The target is a bacterial ParE-like toxin domain-containing protein.

Target sequence: MKSLTRPSFWRAYATLDPRTREAARRAYRLFAENPAHPSLRFKPLGGYDHVWSVRINEQYRAVDERRGDTIVWVWVGSHNDLDNLFG

Starting binder sequence: NLSDDEKVDLGLSELSDEEKQEILSSLFFTFFFPKVSDEEVNEYMSKIAGGNFDEVLKDMRSRLSKDSKKSRKFNKIALEEIAEKLKERAKQ

Predicted structure:
Amino acid sequence: MKSLTRPSFWRAYATLDPRTREAARRAYRLFAENPAHPSLRFKPLGGYDHVWSVRINEQYRAVDERRGDTIVWVWVGSHNDLDNLFG
Amino acid sequence: NLSDDEKVDLGLSELSDEEKQEILSSLFFTFFFPKVSDEEVNEYMSKIAGGNFDEVLKDMRSRLSKDSKKSRKFNKIALEEIAEKLKERAKQ
């Protein structure tokens, strides 16, 4: 499995506080080892076939687009912001 | 006969700055993001945004040089993404 990022991911990542950025790095480390790990809740987003979400912690999520075996990370932010953008 | 490093260099030279930024930030994400400090993430991303592509690529290669498996995977991913960008151009 291969990960790519879009510029939108990095712009969103830059807005996070340091503790949340650290949590995101931990979540990605776990994702790279086992994307099926239960704490990640890796699942399709709201009926989209190729847009998926990953849990960073209670308040934060990352969003990706799947391209076969490739994961394209497009955004990271709060759960509330996710609902506003993709709801 | 070009080395894989030379193939990546030549392939990147065909791409726009925006395409280079996307590929280099993706390679950084895959190989370094979970393993480095937040300060290092900021430093890498600032250099990529500023167009310091050769410096970033050289640094990433240097840090992977002791692990031949990761170095090969780095170049494989780089070449795959360069090819994808060139294909996208051909469709337009």

Every structure here is a prediction, and every binding outcome is inferred from those structures rather than measured.

The first variant, E81Q, scores below the starting design, which serves as the template. In helix 5 of the binder, Glu81 forms a salt bridge with target Lys2 and rests against target Leu4. Glutamine is similar in size and still reaches Leu4, but it has no charge to pair with the lysine. Binder Asp38 also loses a hydrogen bond to target Tyr13, although the missing salt bridge is the more direct explanation.

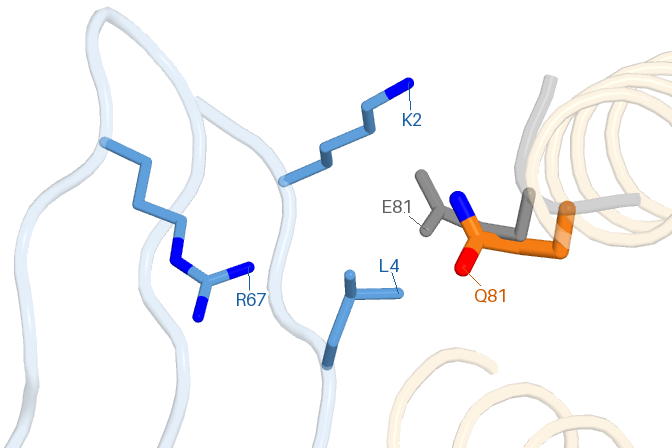
E81Q beside target Lys2, Leu4 and Arg67, with the old side chain in gray, the new one in orange and target residues in blue. Throughout, dashed lines are the polar contacts of just the one model drawn; the text counts only contacts that most of the models share.

With S26N, predicted binding is far weaker. Ser26, in binder helix 2, lies against target Leu4 and hydrogen bonds to the backbone of target Thr5. The variant cannot be placed reliably on the target, so its contacts are unknown. A position this close to the target's main chain may have room for a small hydroxyl but not for an amide.

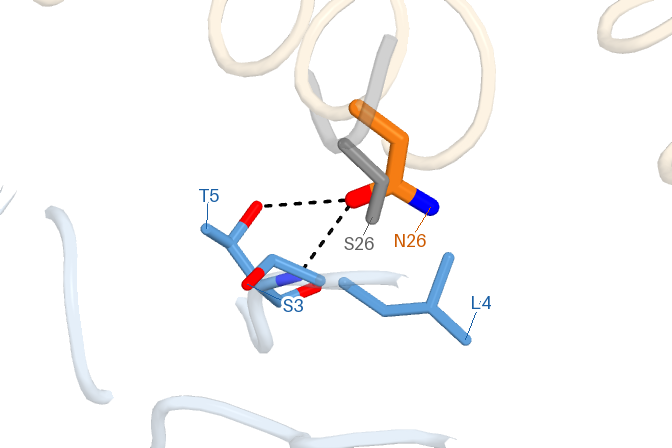
S26N with target Ser3, Leu4 and Thr5.

The substitution E22L is predicted to diminish binding greatly. Glu22, also in binder helix 2, forms a salt bridge with target Arg6, whereas leucine makes a nonpolar contact with the neighboring Pro7. In this template, that contact appears to be poor compensation for the charge pair.

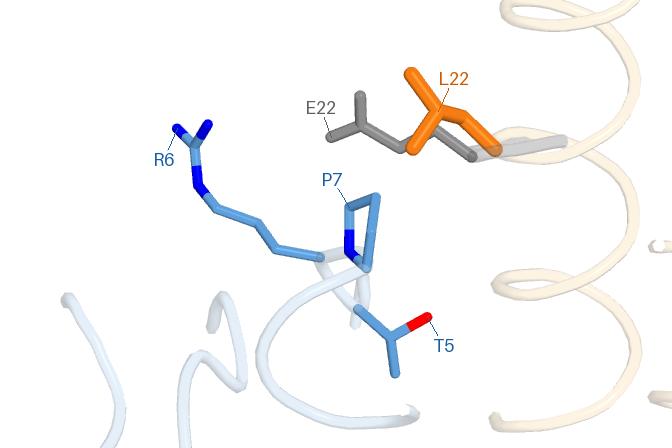
E22L alongside target Thr5, Arg6 and Pro7.

V41F gives a much poorer predicted binder. Val41 extends from binder helix 3 to meet the ring of target Tyr13. With phenylalanine there, the model finds no dependable arrangement of the complex. The larger side chain may not fit between the helix and the target, but there are no trustworthy new contacts to confirm this.

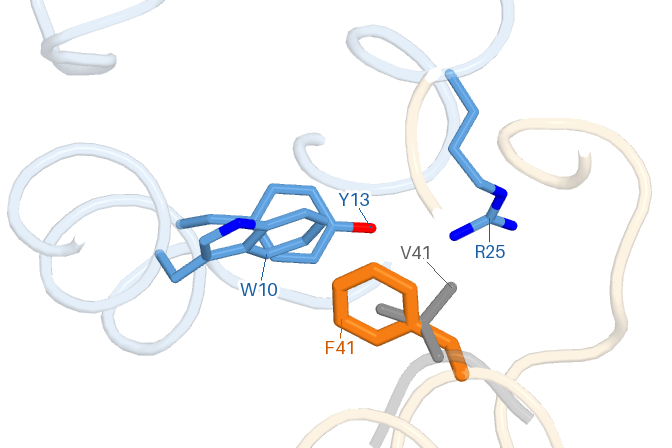
V41F laid onto the template's pose, with target Trp10, Tyr13 and Arg25.

The F33K variant scores far below the template. From the binder loop after helix 2, Phe33 nestles among target Trp10, Tyr13, Arg25 and Tyr28. How the lysine variant would dock is uncertain. It probably suffers both from losing a broad nonpolar ring and from bringing a positive charge into a largely aromatic site bordered by arginine.

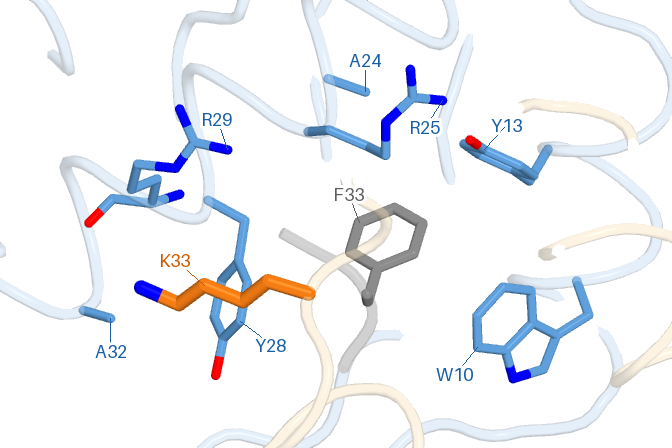
F33K superimposed on the template's pose, among target residues including Trp10, Tyr13, Arg25 and Tyr28.

A variant carrying E80R is predicted to bind worse. Like its neighbor Glu81, binder Glu80 forms a salt bridge with target Lys2. Arginine places a positive charge near that lysine, presumably turning attraction into repulsion. Elsewhere, binder Asp38 loses its salt bridge to target Arg25. Binder Glu22 gains contact with target Pro7, and the backbone of binder Phe33 gains a hydrogen bond to Arg25, but these do not make up the difference.

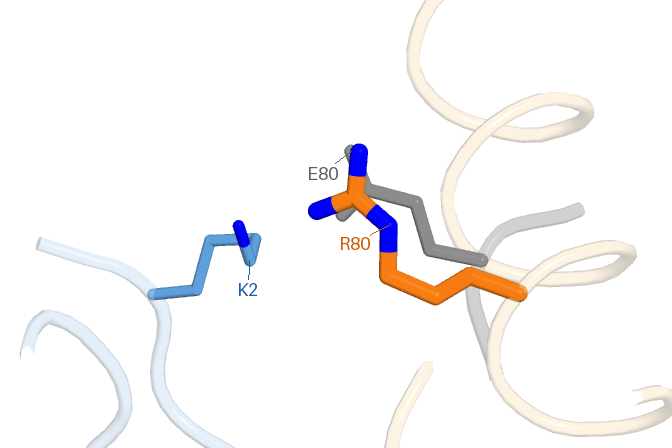
E80R next to target Lys2.

K70A is predicted to boost binding, and this variant becomes the template. Position 70 lies in binder helix 5, where neither lysine nor alanine makes a lasting contact with the target. Alanine favors helices and could help the binder's own fold, but the contacts do not explain the gain. The hydrogen bond from binder Asp38 to target Tyr13 disappears, which suggests that it is dispensable.

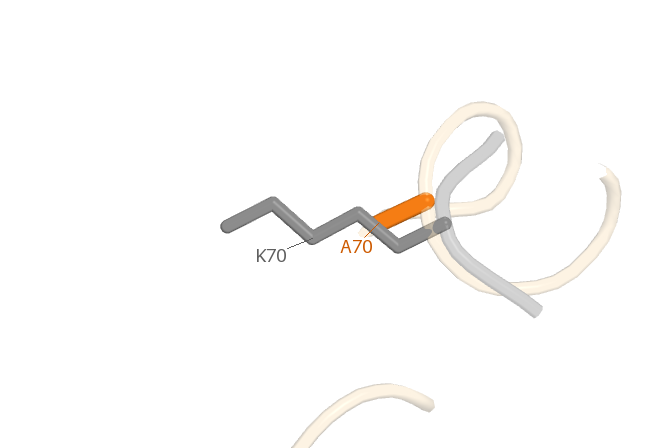
K70A, with no target residue near enough to be drawn.

Adding V36I makes predicted binding weaker than that of the new template. This binder loop residue hydrogen bonds to target Arg25 through its backbone, and isoleucine does so just as valine does. Binder Asp38 even regains its bond to target Tyr13. The contacts leave the decline unexplained, though the loop may accommodate the extra bulk poorly.

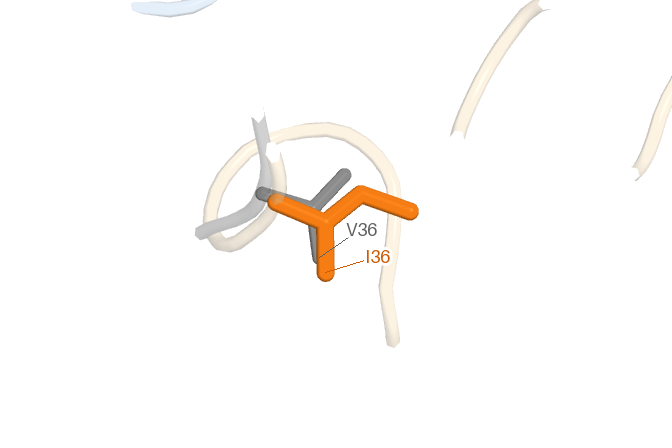
V36I, with no target residue within drawing range.

The double substitution F28L/F29Y scores far below the template. Both positions are in binder helix 2. Leu28 keeps the contact that Phe28 makes with target Trp10. Tyr29, like Phe29, sits among target Ser3, Thr5, Phe9, Trp10, Tyr28 and Trp73, and it adds a hydrogen bond to Trp73. Nearby, binder Ser25 trades its packing against Trp10 for new hydrogen bonds to Thr5 and Trp10, and binder Pro34 loses its hold on target Arg29. This variant alone cannot show which substitution is responsible.

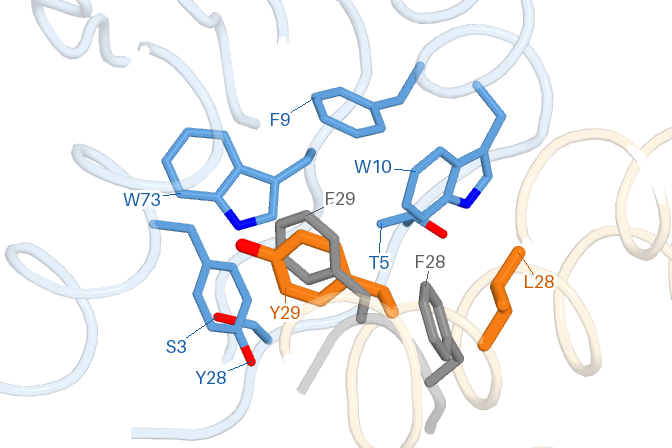
F28L/F29Y amid target Ser3, Thr5, Phe9, Trp10, Tyr28 and Trp73.

On its own, F29Y is predicted to bind far worse, so it is enough to cause a large loss without F28L. The ring keeps the same neighbors and again hydrogen bonds to target Trp73, while target Tyr13 loses contact with binder Val41 and gains a bond to binder Asp38. A likely reading is that the pocket fits phenylalanine closely. An added hydroxyl needs space and must shed water, costs that a new hydrogen bond does not always repay.

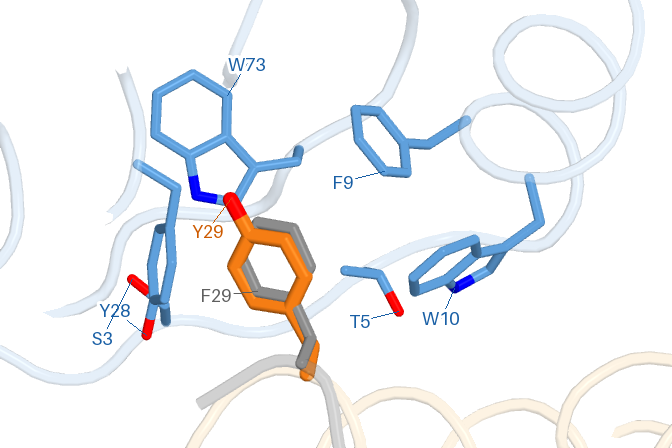
F29Y surrounded by target Ser3, Thr5, Phe9, Trp10, Tyr28 and Trp73.

E22L, now made in the template containing K70A, leaves predicted binding about the same. Leucine again meets target Pro7, but here the binder's Glu22 only grazes target Thr5, Arg6 and Pro7, so there is no steady salt bridge to lose. The contrast with the earlier E22L variant suggests that the cost of a substitution depends on what the original residue is doing in that particular template.

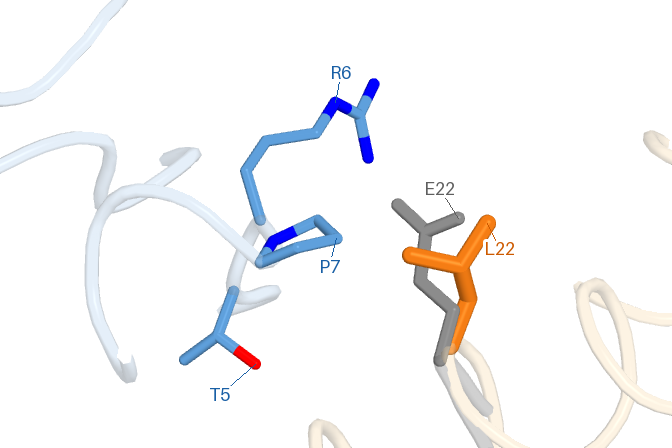
E22L near target Thr5, Arg6 and Pro7.

The P34G variant is a better predicted binder and replaces the template, retaining K70A. In the binder loop, Pro34 leans against target Tyr28 and Arg29, and its backbone hydrogen bonds to Arg29. Glycine keeps that bond but gives up the packing, and binder Asp38 also stops packing against target Arg21. Since no contact is gained, the benefit may come from glycine's backbone freedom, which could let the loop settle with less strain.

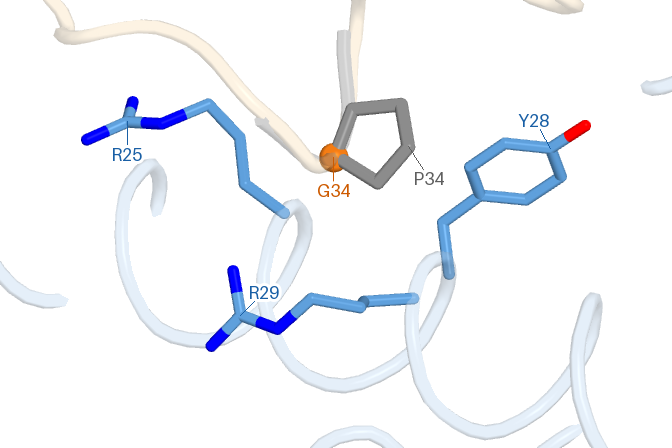
P34G with target Arg25, Tyr28 and Arg29.

Predicted binding is weaker with V36L/M45R. Leu36 preserves the binder loop's backbone hydrogen bond to target Arg25, and Arg45, in binder helix 3, lies against target Trp10 as methionine does. Binder Ser26 loses a hydrogen bond to target Thr5. A charged group may suit the tryptophan's surroundings less well than methionine, or leucine may crowd the loop as suggested for isoleucine. The two effects cannot be separated here.

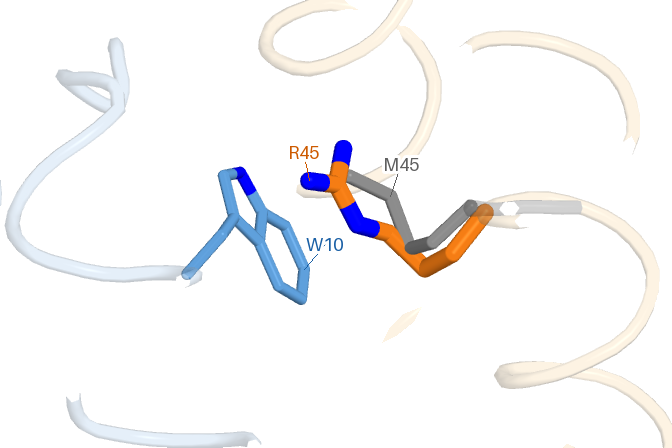
The M45R substitution beside target Trp10.

S25A/T30H scores above the template, and both substitutions are carried forward with P34G and K70A. In binder helix 2, Ala25 stays against target Trp10 but lacks serine's hydrogen bond to target Thr5. His30 keeps threonine's hydrogen bond to the backbone of target Ser3, adds contact with target Lys2, and bonds to target Tyr28 through its own backbone. Binder Phe33 now reaches target Phe9, while binder Ser26 loses a bond to Thr5. The added contacts plausibly outweigh the lost ones, but the credit belongs to the pair.

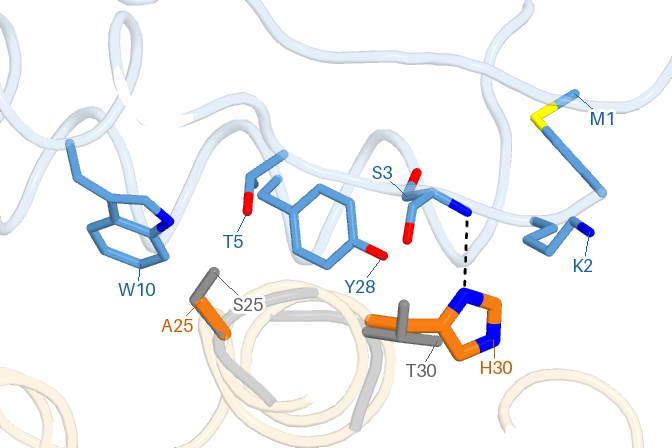
S25A/T30H with target Met1, Lys2, Ser3, Thr5, Trp10 and Tyr28.

Together, F29W/F33I are predicted to diminish binding sharply. Although tryptophan is larger than phenylalanine, binder residue 29 gains no new partner and loses target Ser3. Binder Ile33 still touches target Arg25 and Tyr28 but no longer reaches Phe9, Trp10 or Tyr13. Binder His30 loses its backbone bond to Tyr28, and binder Val41 picks up contact with Trp10. The pair may overfill one part of the aromatic site while leaving another underfilled.

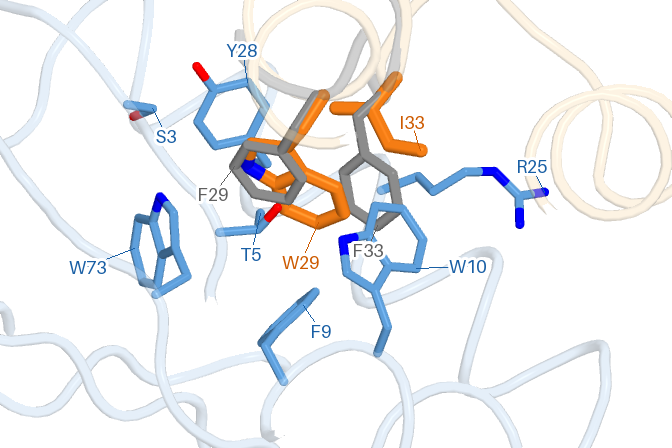
F29W/F33I among target residues including Phe9, Trp10, Arg25, Tyr28 and Trp73.

The variant E22D/G34N is a far poorer predicted binder. In the current template, binder Glu22 again forms a salt bridge with target Arg6 and touches Pro7, whereas the shorter aspartate merely brushes Pro7. Binder Gly34 now has only glancing contacts, and asparagine restores packing with target Tyr28 and Arg29 and a backbone bond to Arg29. Binder Asp38 gains contacts with target Tyr13 and Arg21, binder Val41 shifts from Tyr13 to target Trp10, and binder Phe33 loses target Phe9. The broken salt bridge, the loss of glycine's flexibility, or both could account for the result.

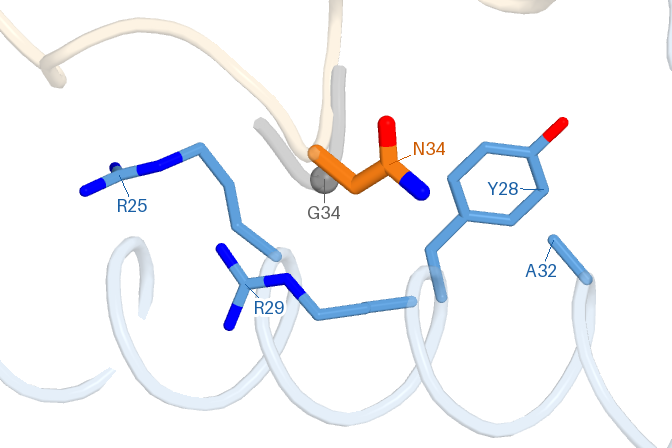
The G34N substitution near target Arg25, Tyr28, Arg29 and Ala32.

With F33V, the design is predicted to bind worse. Like isoleucine, valine at this binder loop position retains target Arg25 and Tyr28 but falls short of Phe9, Trp10 and Tyr13. Binder Ser26 regains a hydrogen bond to target Thr5 without offsetting the loss. Nonpolar character alone seems insufficient at position 33, where the reach of the ring links both sides of the site.

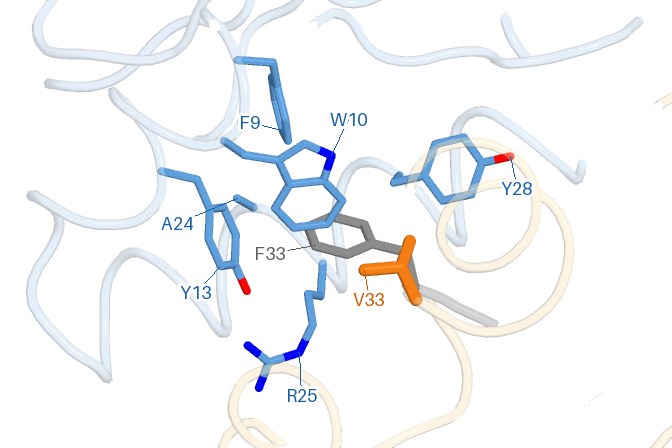
F33V with target Phe9, Trp10, Tyr13, Ala24, Arg25 and Tyr28.

H30Q scores about level with the template, which is kept. Glutamine at binder position 30 preserves both the hydrogen bond to the backbone of target Ser3 and the bond from its own backbone to target Tyr28, losing only histidine's contact with target Lys2. This suggests that the hydrogen bonds matter more here than the ring does.

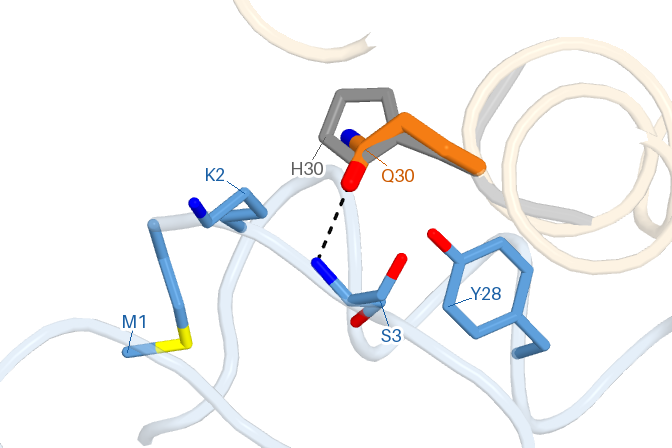
H30Q beside target Met1, Lys2, Ser3 and Tyr28.

The best design overall carries S25A/T30H/P34G/K70A. It is predicted to bind far better than the starting design, and its interface is modelled with confidence.

Final binder sequence: NLSDDEKVDLGLSELSDEEKQEILASLFFHFFFGKVSDEEVNEYMSKIAGGNFDEVLKDMRSRLSKDSKASRKFNKIALEEIAEKLKERAKQ

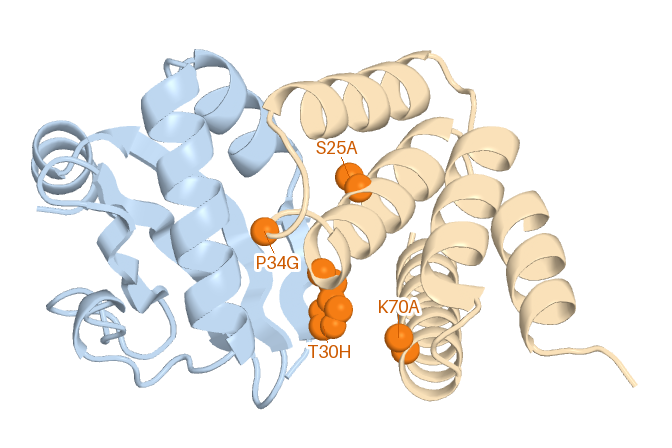
The whole final complex, with the target in pale blue, the binder in pale orange and side chains that differ from the start as orange spheres.

For this target, the predictions favor a closely fitted nonpolar core against target Phe9, Trp10, Tyr13, Tyr28 and Trp73. Binder Phe29 and Phe33 carry that core, and phenylalanine is the best residue tried at both. Around them, binder Ala25, Phe28 and Met45 cover Trp10, and the compact Val41 meets Tyr13. Along the target's first strand, the favored binder residues are a small serine at 26 and a hydrogen-bonding histidine or glutamine at 30. The binder loop does best with glycine at 34 and valine at 36, and alanine is preferred to lysine at 70, away from the interface.

At the positively charged rim, the predictions favor acidic binder residues: Glu80 and Glu81 for target Lys2, and Glu22 wherever it can reach target Arg6. Binder Asp38 likewise pairs with target Arg21 and Arg25, although no variant tests it. The changes to avoid are breaking an established salt bridge, adding a hydroxyl to the ring at binder position 29, putting a charged or smaller side chain at 33, and adding bulk at 26, 36 or 41.